Biochemist: The target is UPF0178 protein GND95_00750, and the binder is a 69-residue minibinder. Everything said here about structure or binding is computed, read from a model's own scoring of the interface, and none of it has been measured.
Target sequence: MENFRIIIDGDSCPVLKIIEDVSKEYNIKAIVFCSYAHVPNKRFDMEYKIVDSAPQSVDMTIMNHVKRDDIIVTQDYGLASLVLSKGARAISPNGNIYLNEQIDLLLYDRHLNSEIRRAGGRTKGPRKRNELDNAKFKKNLIKLIEQT
Starting binder sequence: MSEKIKKILKFLKKKMSPENYKVIEKVVKRLYKRAGDSPSGLKFLIEVILTLADILGGLDKEVEELINQ

Computed backbone of the complex, before any changes:
Amino acid sequence: MENFRIIIDGDSCPVLKIIEDVSKEYNIKAIVFCSYAHVPNKRFDMEYKIVDSAPQSVDMTIMNHVKRDDIIVTQDYGLASLVLSKGARAISPNGNIYLNEQIDLLLYDRHLNSEIRRAGGRTKGPRKRNELDNAKFKKNLIKLIEQT
Amino acid sequence: MSEKIKKILKFLKKKMSPENYKVIEKVVKRLYKRAGDSPSGLKFLIEVILTLADILGGLDKEVEELINQ
Repeated sequence: MENFRIIIDGDSCPVLKIIEDVSKEYNIKAIVFCSYAHVPNKRFDMEYKIVDSAPQSVDMTIMNHVKRDDIIVTQDYGLASLVLSKGARAISPNGNIYLNEQIDLLLYDRHLNSEIRRAGGRTKGPRKRNELDNAKFKKNLIKLIEQT
Repeated sequence: MSEKIKKILKFLKKKMSPENYKVIEKVVKRLYKRAGDSPSGLKFLIEVILTLADILGGLDKEVEELINQ
């Protein structure tokens, strides 16, 4: 049994099946944190922790549970930055492994997009998820696991 | 580091646990090297502080009013 866990920001996570498969293959505990508003009717074979639907409750709860070397799955750049600061690791559902220098650029890009929208401009929206994203996520999640 | 950022961090230090404050301080100091002292860099740093403090539970009306002035 590995000393670290996979912790999932479960509100709108599109890769739960992949995580279930990888967690079983590598004998790694996976925990899904989600709000009551996003509790699925059908759950994967992983531990679920249901939190209040108040704003930021999922992110705050993850920050209180995360430990060094855990792998956090999230789309939230702010949460990713915070967990990296605690010595954890982080990956997006699109398979991008978060590094401090990459997060700095992503936060800055979000800031610039906000400035353009306040000035009345338009920004490019997120692209649609495709099958290559699933393969990239699985590959890079396994890469993180094997680097321990 | 600008006087406004220092004042915001001082307020946050009083309102959150020492562990959570250290996380915010670490991120802000790292990003300050990229943002610098320009008005746009200051605005960027404030937005990051707001994002992180919102997650960690340190935001209140006093902090928000300080940021808007």
The first round makes two edits to the binder, A35R on helix 2 and T51N on helix 3. What happens?

Structural biologist: The predicted effect is positive, and both edits are carried forward. The starting design has no settled placement on the target, so there are no earlier contacts to compare. In the new model, the binder's R35 lies against the target's Y108, and its N51 hydrogen-bonds to the target's R110. Both new side chains are polar and longer or more versatile in hydrogen bonding than alanine or threonine, which may help fix the binder in place. The edits came together, so neither can claim the gain.

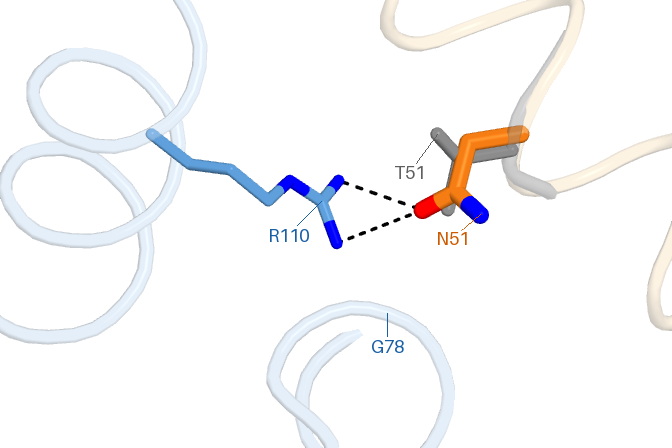
Close-up of T51N with the target's G78 and R110; the old side chain is gray, the new one orange and the target's residues blue. Dashes in these pictures mark polar contacts in a single prediction; the text follows the consensus of the predictions, so the two can differ.

Biochemist: The next round stays on helix 3 with E47Y and I55V. E47 is charged, and I55 is greasy. How does the pair do?

Structural biologist: It is predicted to bind far more weakly, so the incumbent stands. Before the edits, E47 hydrogen-bonds to the target's H111 and forms a salt bridge with its R118, though the target's acidic E115 is also near. I55 nestles against the target's D59, G78 and L82. With Y47 and V55 the model no longer finds a reliable placement, so no new contacts can be read. Tyrosine cannot replace glutamate's negative charge beside R118, which may matter here, but the smaller V55 could equally be to blame.

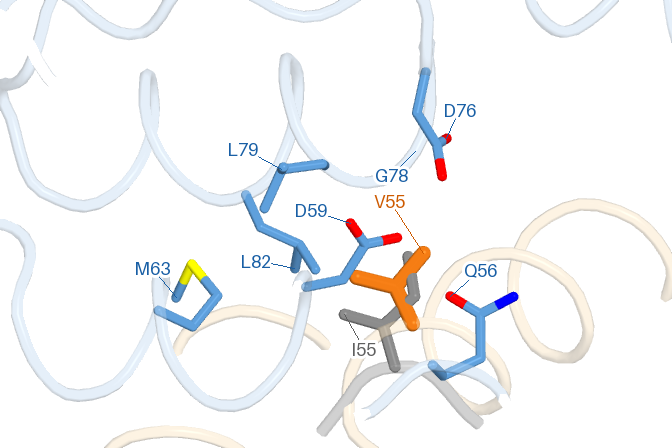
Close-up of I55V with the target's Q56, D59, M63, D76, G78, L79 and L82.

Biochemist: Now V23T on helix 2 and F44L on helix 3. Do they help or hurt?

Structural biologist: The predicted effect is negative, and the incumbent is kept. V23 touches the target's L82 and S85, while T23 keeps only L82. F44 rests on the target's L107, Y108 and H111, and L44 loses L107. Leucine also lacks phenylalanine's aromatic ring, a plausible handicap beside Y108 and H111. Other contacts fade too: R30 with the target's N100, K43 with its E115, and E47's hydrogen bond to its H111. The round cannot say which edit costs more.

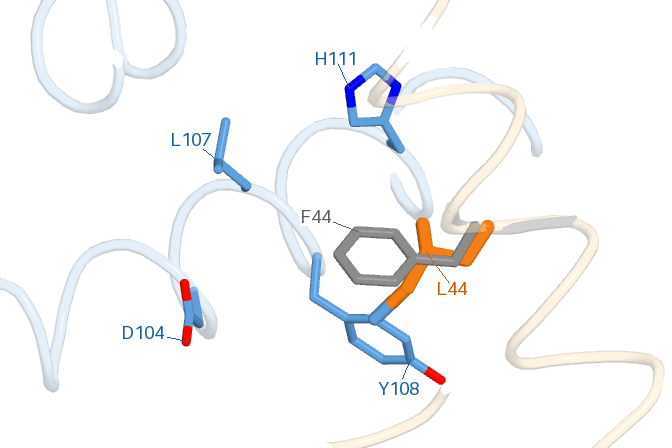
Close-up of F44L with the target's D104, L107, Y108 and H111.

Biochemist: Two edits on helix 2 follow: E19P, and R35Q at the position that has just become arginine.

Structural biologist: This version is predicted to bind more weakly and is not kept. E19 pairs with the target's K86 through a salt bridge, and P19 makes no lasting contact with the target. Proline has no charge to offer K86, which probably contributes. Q35 still lies against Y108, as R35 does, so that contact alone shows no loss. R30 also lets go of the target's N100.

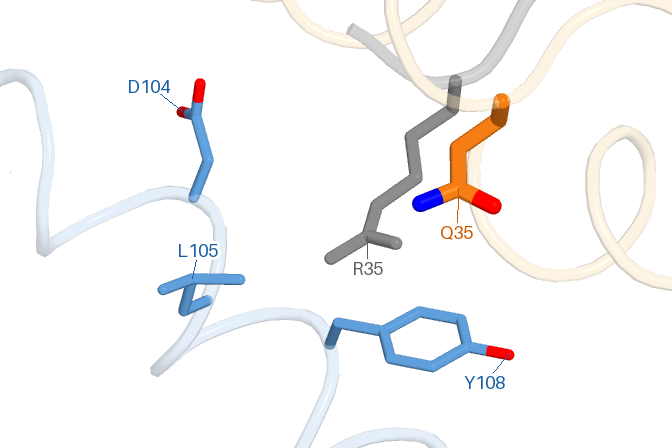
Close-up of R35Q with the target's D104, L105 and Y108.

Biochemist: Next come S2D, in the loop at the start of the chain, and V23A on helix 2. What does the model make of them?

Structural biologist: The predicted effect is positive, and the incumbent now carries D2 and A23. Residue 2 has no lasting contact with the target before or after. At position 23, valine's side-chain contacts with the target's L82 and S85 give way to a hydrogen bond from A23's own backbone to S85. Nearby, E19 now lies against the target's K86, K26 against its S85 and V27 against its S81. A smaller side chain may let this stretch of helix 2 sit closer, although S2D is not ruled out as a contributor.

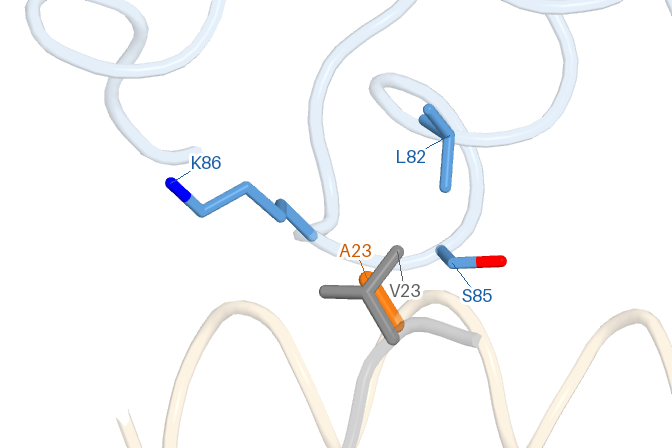
Close-up of V23A with the target's L82, S85 and K86.

Biochemist: Position 23 comes up again with A23F, alongside L52R on helix 3.

Structural biologist: The pair is predicted to bind far more weakly, and the incumbent stays. A23 had its backbone hydrogen bond to S85, and L52 sat against the target's G78 and L82. With F23 and R52 the placement becomes unreliable, leaving no contacts to compare. A bulky ring at 23 and a charge at 52, next to greasy L82, are both reasonable suspects, and this round cannot separate them.

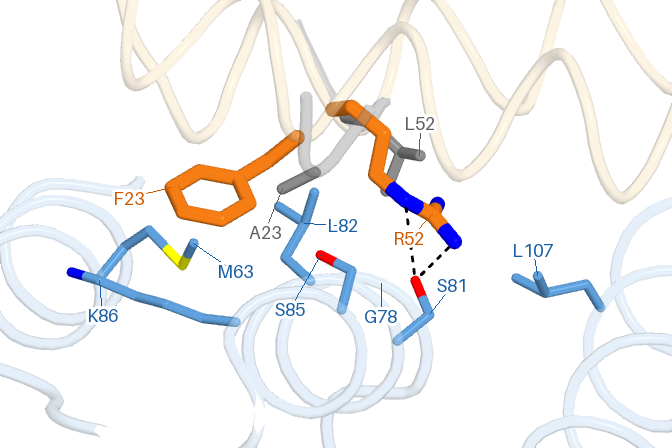
Close-up of L52R and A23F with the target's M63, G78, S81, L82, S85, K86 and L107.

Biochemist: K43R and F44L are next, side by side on helix 3. The first keeps the positive charge.

Structural biologist: The predicted effect is strongly negative, and neither edit is carried forward. K43 contacts the target's E115 and forms a salt bridge with it, despite the target's positive R118 nearby. R43 loses that pairing and only grazes the target's H111, so keeping the charge does not keep the contact. L44 again gives up L107 while holding on to Y108 and H111. E47's hydrogen bond to H111 goes as well. Arginine's different size and shape may not suit this spot, but the leucine shares the blame.

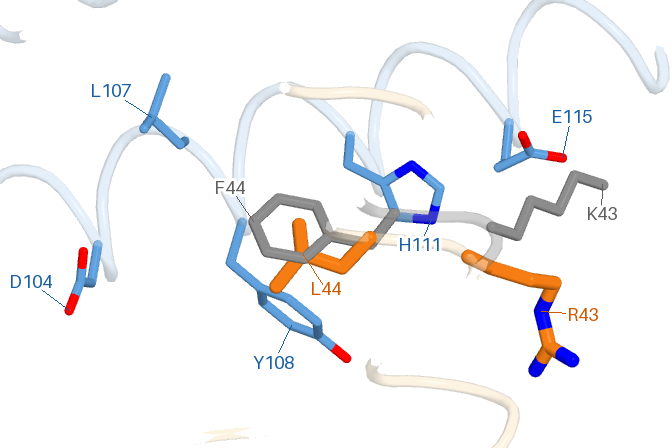
Close-up of F44L and K43R with the target's D104, L107, Y108, H111 and E115.

Biochemist: What about putting an acid at 44 and a histidine at 47, as F44D and E47H?

Structural biologist: That is predicted to bind more weakly, so the incumbent remains. D44 still touches Y108 and H111 and adds a hydrogen bond to H111, but it loses L107. H47 lies against H111 without E47's hydrogen bond or its salt bridge to R118. Elsewhere, N20 gains a hydrogen bond to the target's N64 and V48 a contact with its Y108, while K43 loses its salt bridge with E115 and N51 its hydrogen bond to R110. Losing glutamate's full negative charge opposite R118 is one likely cost.

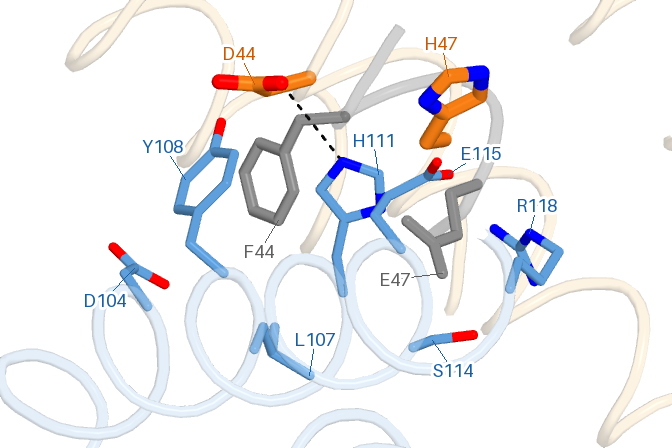
Close-up of F44D and E47H with the target's D104, L107, Y108, H111, S114, E115 and R118.

Biochemist: Then R30Y on helix 2 and L52I on helix 3. Leucine to isoleucine sounds mild, but what of the pair?

Structural biologist: The pair is predicted to bind far more weakly, and the incumbent holds. R30 touches the target's N100 and D104 and forms a salt bridge with D104, while L52 sits against G78 and L82. After the edits the model gives no trustworthy placement. Tyrosine cannot supply the positive charge that D104 meets in R30, a sensible partial reason. The isoleucine may matter too, since it changes the side chain's shape.

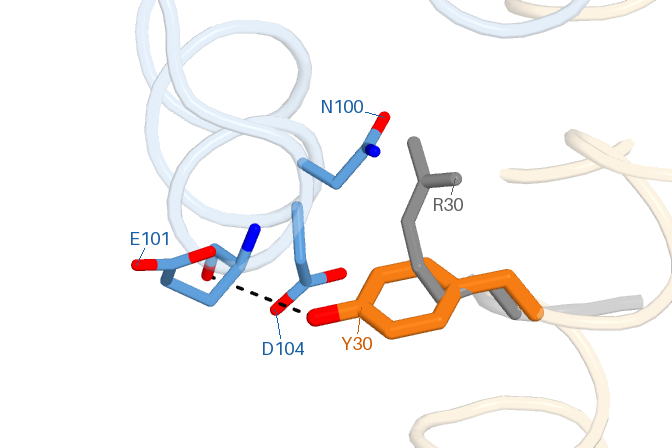
Close-up of R30Y with the target's N100, E101 and D104.

Biochemist: Staying on helix 2, the next round tries L31I and R34A together.

Structural biologist: The predicted effect is close to neutral, and the incumbent is retained. L31 leans on the target's D104, and I31 only brushes D104 and L107. R34 lies along the target's E101, and A34 has no lasting contact. Those losses carry no clear predicted penalty, so these two contacts may contribute little, or the two edits may offset each other.

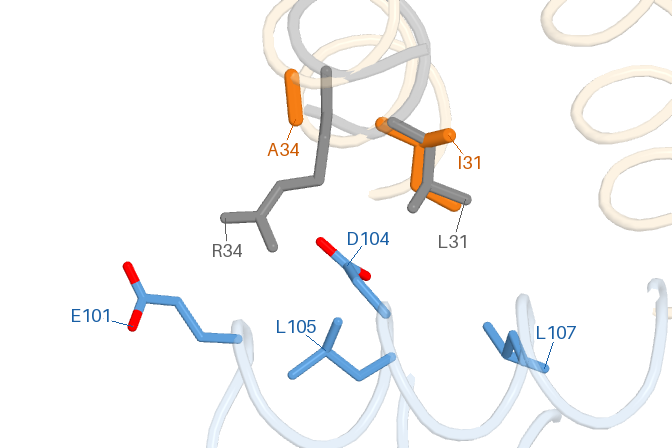
Close-up of L31I and R34A with the target's E101, D104, L105 and L107.

Biochemist: K43 and F44 are edited together once more, this time as K43E and F44I. The charge at 43 is now reversed.

Structural biologist: The predicted effect is strongly negative, and the incumbent stays. K43's salt bridge with E115 disappears, and E43 finds no lasting partner on the target. A negative side chain would be expected to suit E115 poorly. I44, like L44 before it, keeps Y108 and H111 but not L107. N51 loses its hydrogen bond to R110, and D54 loses one to the target's Q56. The two edits remain entangled.

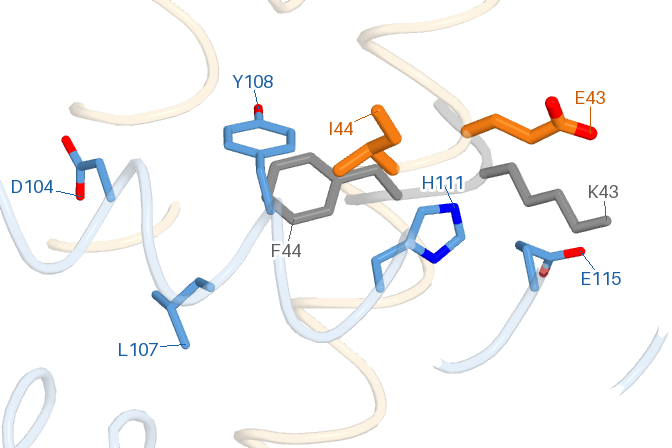
Close-up of F44I and K43E with the target's D104, L107, Y108, H111 and E115.

Biochemist: Back to helix 2 for R30L and R34Y. Two arginines go, one to a greasy residue and one to an aromatic.

Structural biologist: This one is predicted to bind far more weakly and is dropped. R30's contacts with N100 and D104, including the salt bridge, and R34's contact with E101 cannot be traced afterwards, because the placement is no longer dependable. Leucine, like tyrosine earlier, cannot pair with D104's charge. Y34 may also contribute, so the loss is not R30's alone to explain.

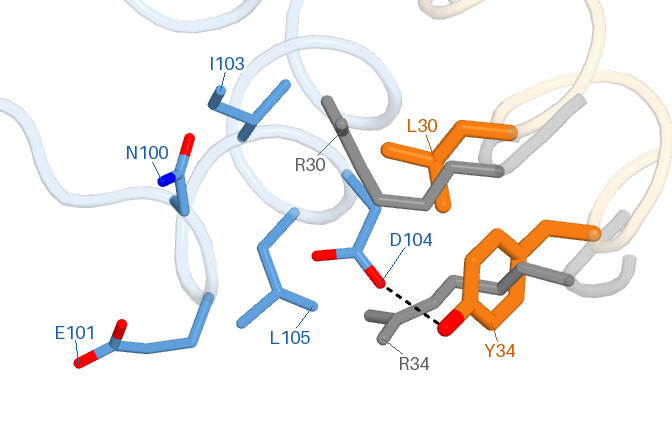
Close-up of R30L and R34Y with the target's N100, E101, I103, D104 and L105.

Biochemist: F44D returns, now with I24M on helix 2 instead of a change at 47. Where does that land?

Structural biologist: About level with the incumbent, which is kept. Position 24 barely meets the target's L82 with either side chain. D44 touches only Y108, losing L107 and H111. K43's salt bridge with E115 and N51's hydrogen bond to R110 also go, while N20 gains a hydrogen bond to N64 and A23 a contact with K86. The contacts lost at 44 would suggest a worse result, and the gains elsewhere may be compensating.

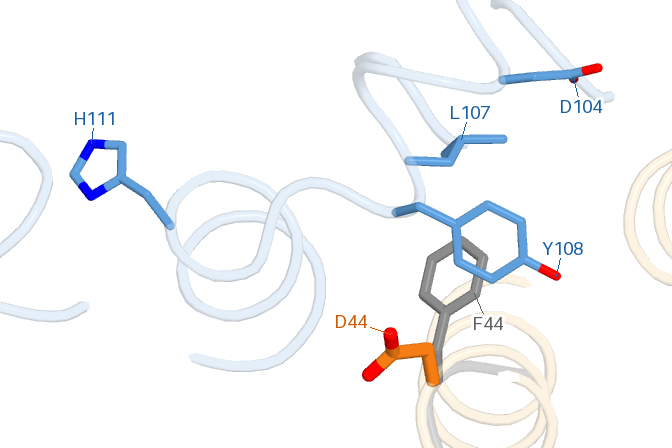
Close-up of F44D with the target's D104, L107, Y108 and H111.

Biochemist: The next edits are M16L, in the loop before helix 2, and E47D on helix 3. The second keeps the charge on a shorter side chain.

Structural biologist: The predicted effect is positive, and L16 and D47 join the incumbent. Residue 16 has no lasting contact with the target either way. D47 retains the hydrogen bond to H111 and the salt bridge with R118, and now also lies against H111. The target's E115 is still an uncomfortable acidic neighbor. Keeping the negative charge at 47 fits the result, though M16L could have a share in it.

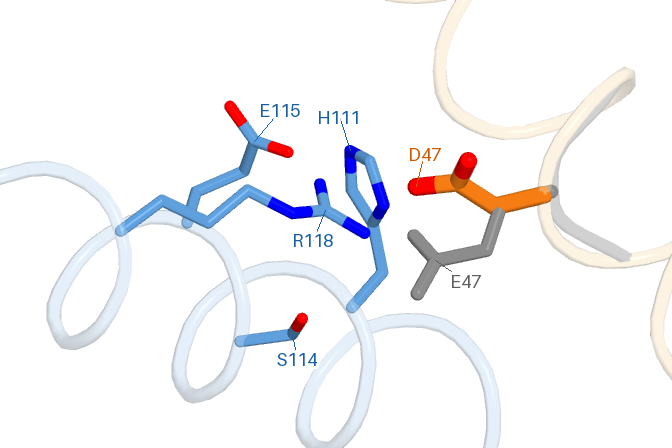
Close-up of E47D with the target's H111, S114, E115 and R118.

Biochemist: And I24L with L45I, two swaps between greasy residues, one on each helix?

Structural biologist: The incumbent changes again: this pair is predicted to bind more tightly, and both edits are kept. The contacts do not explain why. L24 grazes L82 just as I24 did, position 45 has no lasting contact with the target before or after, and K43 even loses some of its contact with E115.

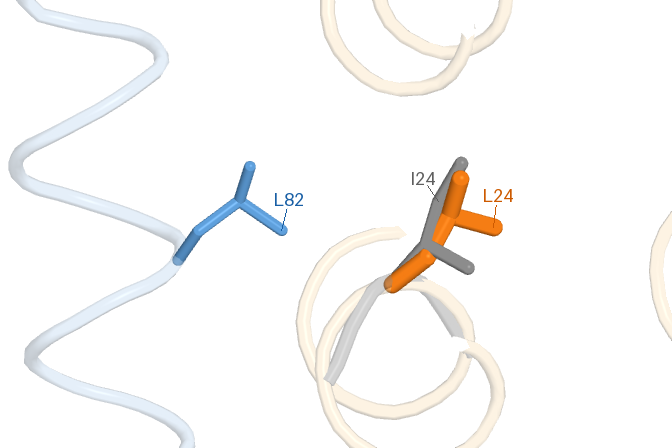
Close-up of I24L with the target's L82.

Biochemist: Two positions from the opening round are edited again, as R35W and N51I.

Structural biologist: The prediction barely moves, and the incumbent stays. W35 spreads over the target's D104 and L105 as well as Y108. I51 loses N51's hydrogen bond to R110 and merely skims G78 and R110. D54 no longer rests against Q56. Tryptophan's larger surface may be paying for the polar contact lost at 51.

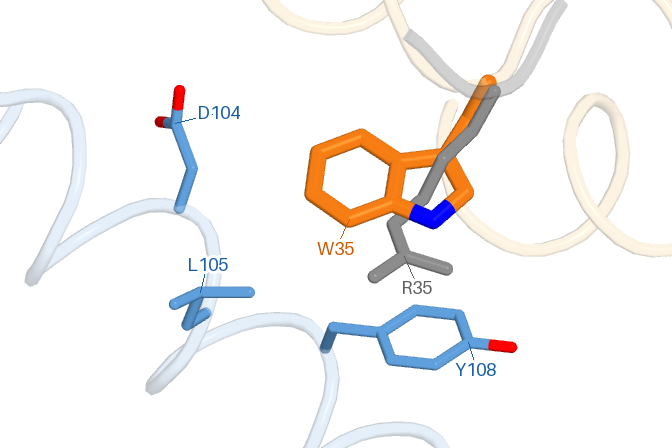
Close-up of R35W with the target's D104, L105 and Y108.

Biochemist: Now E19D and I55D. One shortens an acid, and the other puts an acid where a greasy side chain sits.

Structural biologist: The predicted effect is negative, so neither is adopted. D19 only skims K86, without E19's salt bridge. D55 keeps touching D59 and gains a backbone-to-backbone hydrogen bond with the target's M60, but it loses G78 and L82. It also places a negative charge near the target's D59 and D76, a likely source of repulsion. N51's hydrogen bond to R110 goes too.

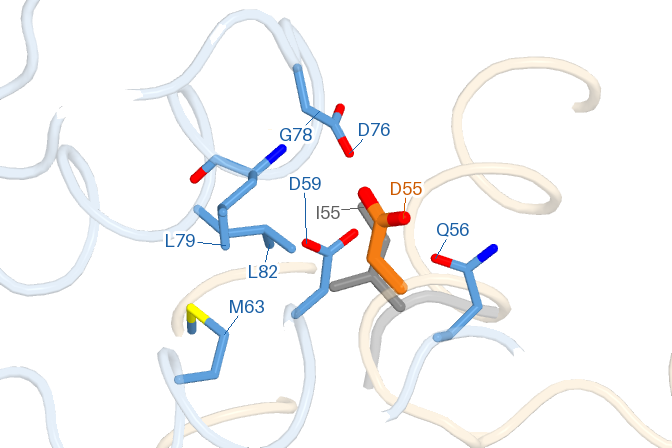
Close-up of I55D with the target's Q56, D59, M63, D76, G78, L79 and L82.

Biochemist: L31R and L56Y come next. An arginine at 31 would face the target's D104.

Structural biologist: It does, forming a salt bridge with D104, yet the pair is predicted to bind far more weakly and the incumbent is kept. R30 loses its own contact and salt bridge with D104, while R34 gains one there, so the arginines may simply be sharing one acid. L56 touches the target's M63 and L82, and Y56 keeps only L82. I55 also loses L82, despite new contacts from V27 to L82 and N20 to N64.

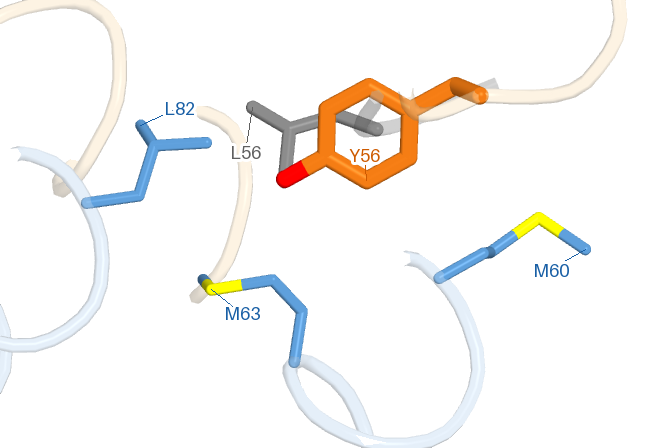
Close-up of L56Y with the target's M60, M63 and L82.

Biochemist: F44W and V48L, both on helix 3, add bulk. What is the verdict?

Structural biologist: The predicted effect is strongly negative, and the incumbent stands. W44 keeps Y108 and H111 but loses L107, which L48 now covers more fully than V48 did. R35 comes away from Y108, and D47 no longer lies against H111. N20's hydrogen bond to N64 and R34's salt bridge with D104 are new, but evidently not enough. The extra bulk may be crowding its neighbors.

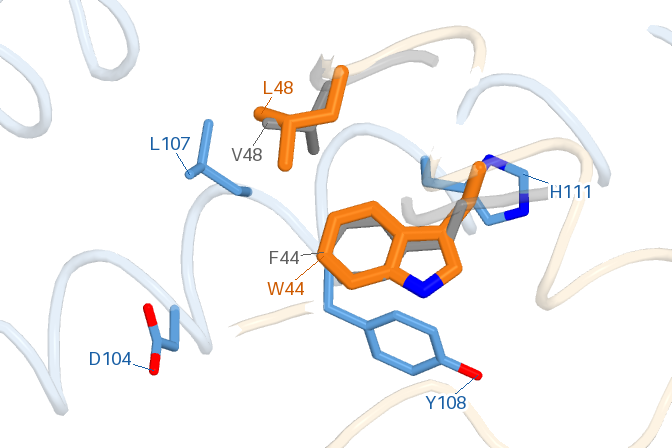
Close-up of F44W and V48L with the target's D104, L107, Y108 and H111.

Biochemist: That was the last round. Which design is left as the overall best?

Structural biologist: The incumbent carrying A35R, T51N, S2D, V23A, M16L, E47D, I24L and L45I. It is predicted to bind far more tightly than the starting design, and its modelled placement is now a confident one.
Final binder sequence: MDEKIKKILKFLKKKLSPENYKALEKVVKRLYKRRGDSPSGLKFIIDVILNLADILGGLDKEVEELINQ

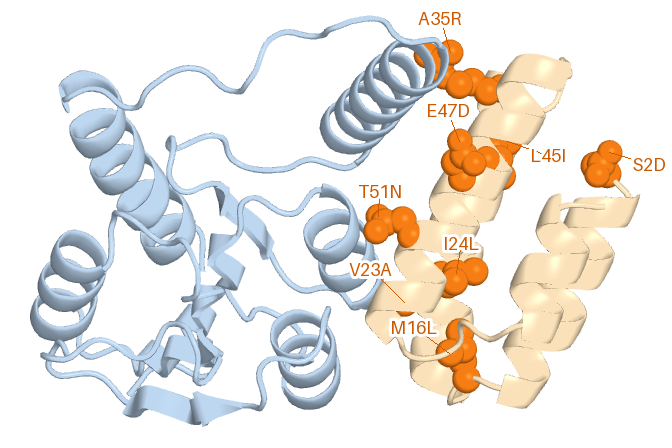
The whole final complex, with the target pale blue, the binder pale orange and the side chains that differ from the start shown as orange spheres.

Biochemist: So what do the predictions favor in a binder for this target?

Structural biologist: Two helices carry the interface, and each needs charges matched to the target and greasy side chains near L82. On helix 2, they favor an acid at 19 for K86, glutamate over aspartate or proline, and a small residue at 23, where alanine's backbone reaches S85. K26 hydrogen-bonds through its side chain to S85's backbone. Arginine at 30 pairs with D104, and both uncharged replacements came with large predicted losses. Positions 34 and 35 look more forgiving: alanine at 34 and tryptophan at 35 each sat in a roughly neutral round.

On helix 3, they favor lysine at 43 for E115 and an acid at 47 for H111 and R118, with aspartate in the best design. Leucine at 52, isoleucine at 55 and leucine at 56 cover the greasy patch around L82, and no replacement tried there came out ahead. Phenylalanine at 44 is the safest choice, though aspartate once came out level. Asparagine at 51 offers R110 a hydrogen bond, but isoleucine was tolerated alongside W35.

Biochemist: And what should a designer avoid?

Structural biologist: Acids facing D59, D76 or E115, uncharged residues at 30, bulk at 23, and charge at 52 or 55. Every round changed two residues, so these are leanings rather than isolated effects. The gains involving positions 2, 16, 24 and 45 are a further caution, since contacts with the target do not account for what those edits might add.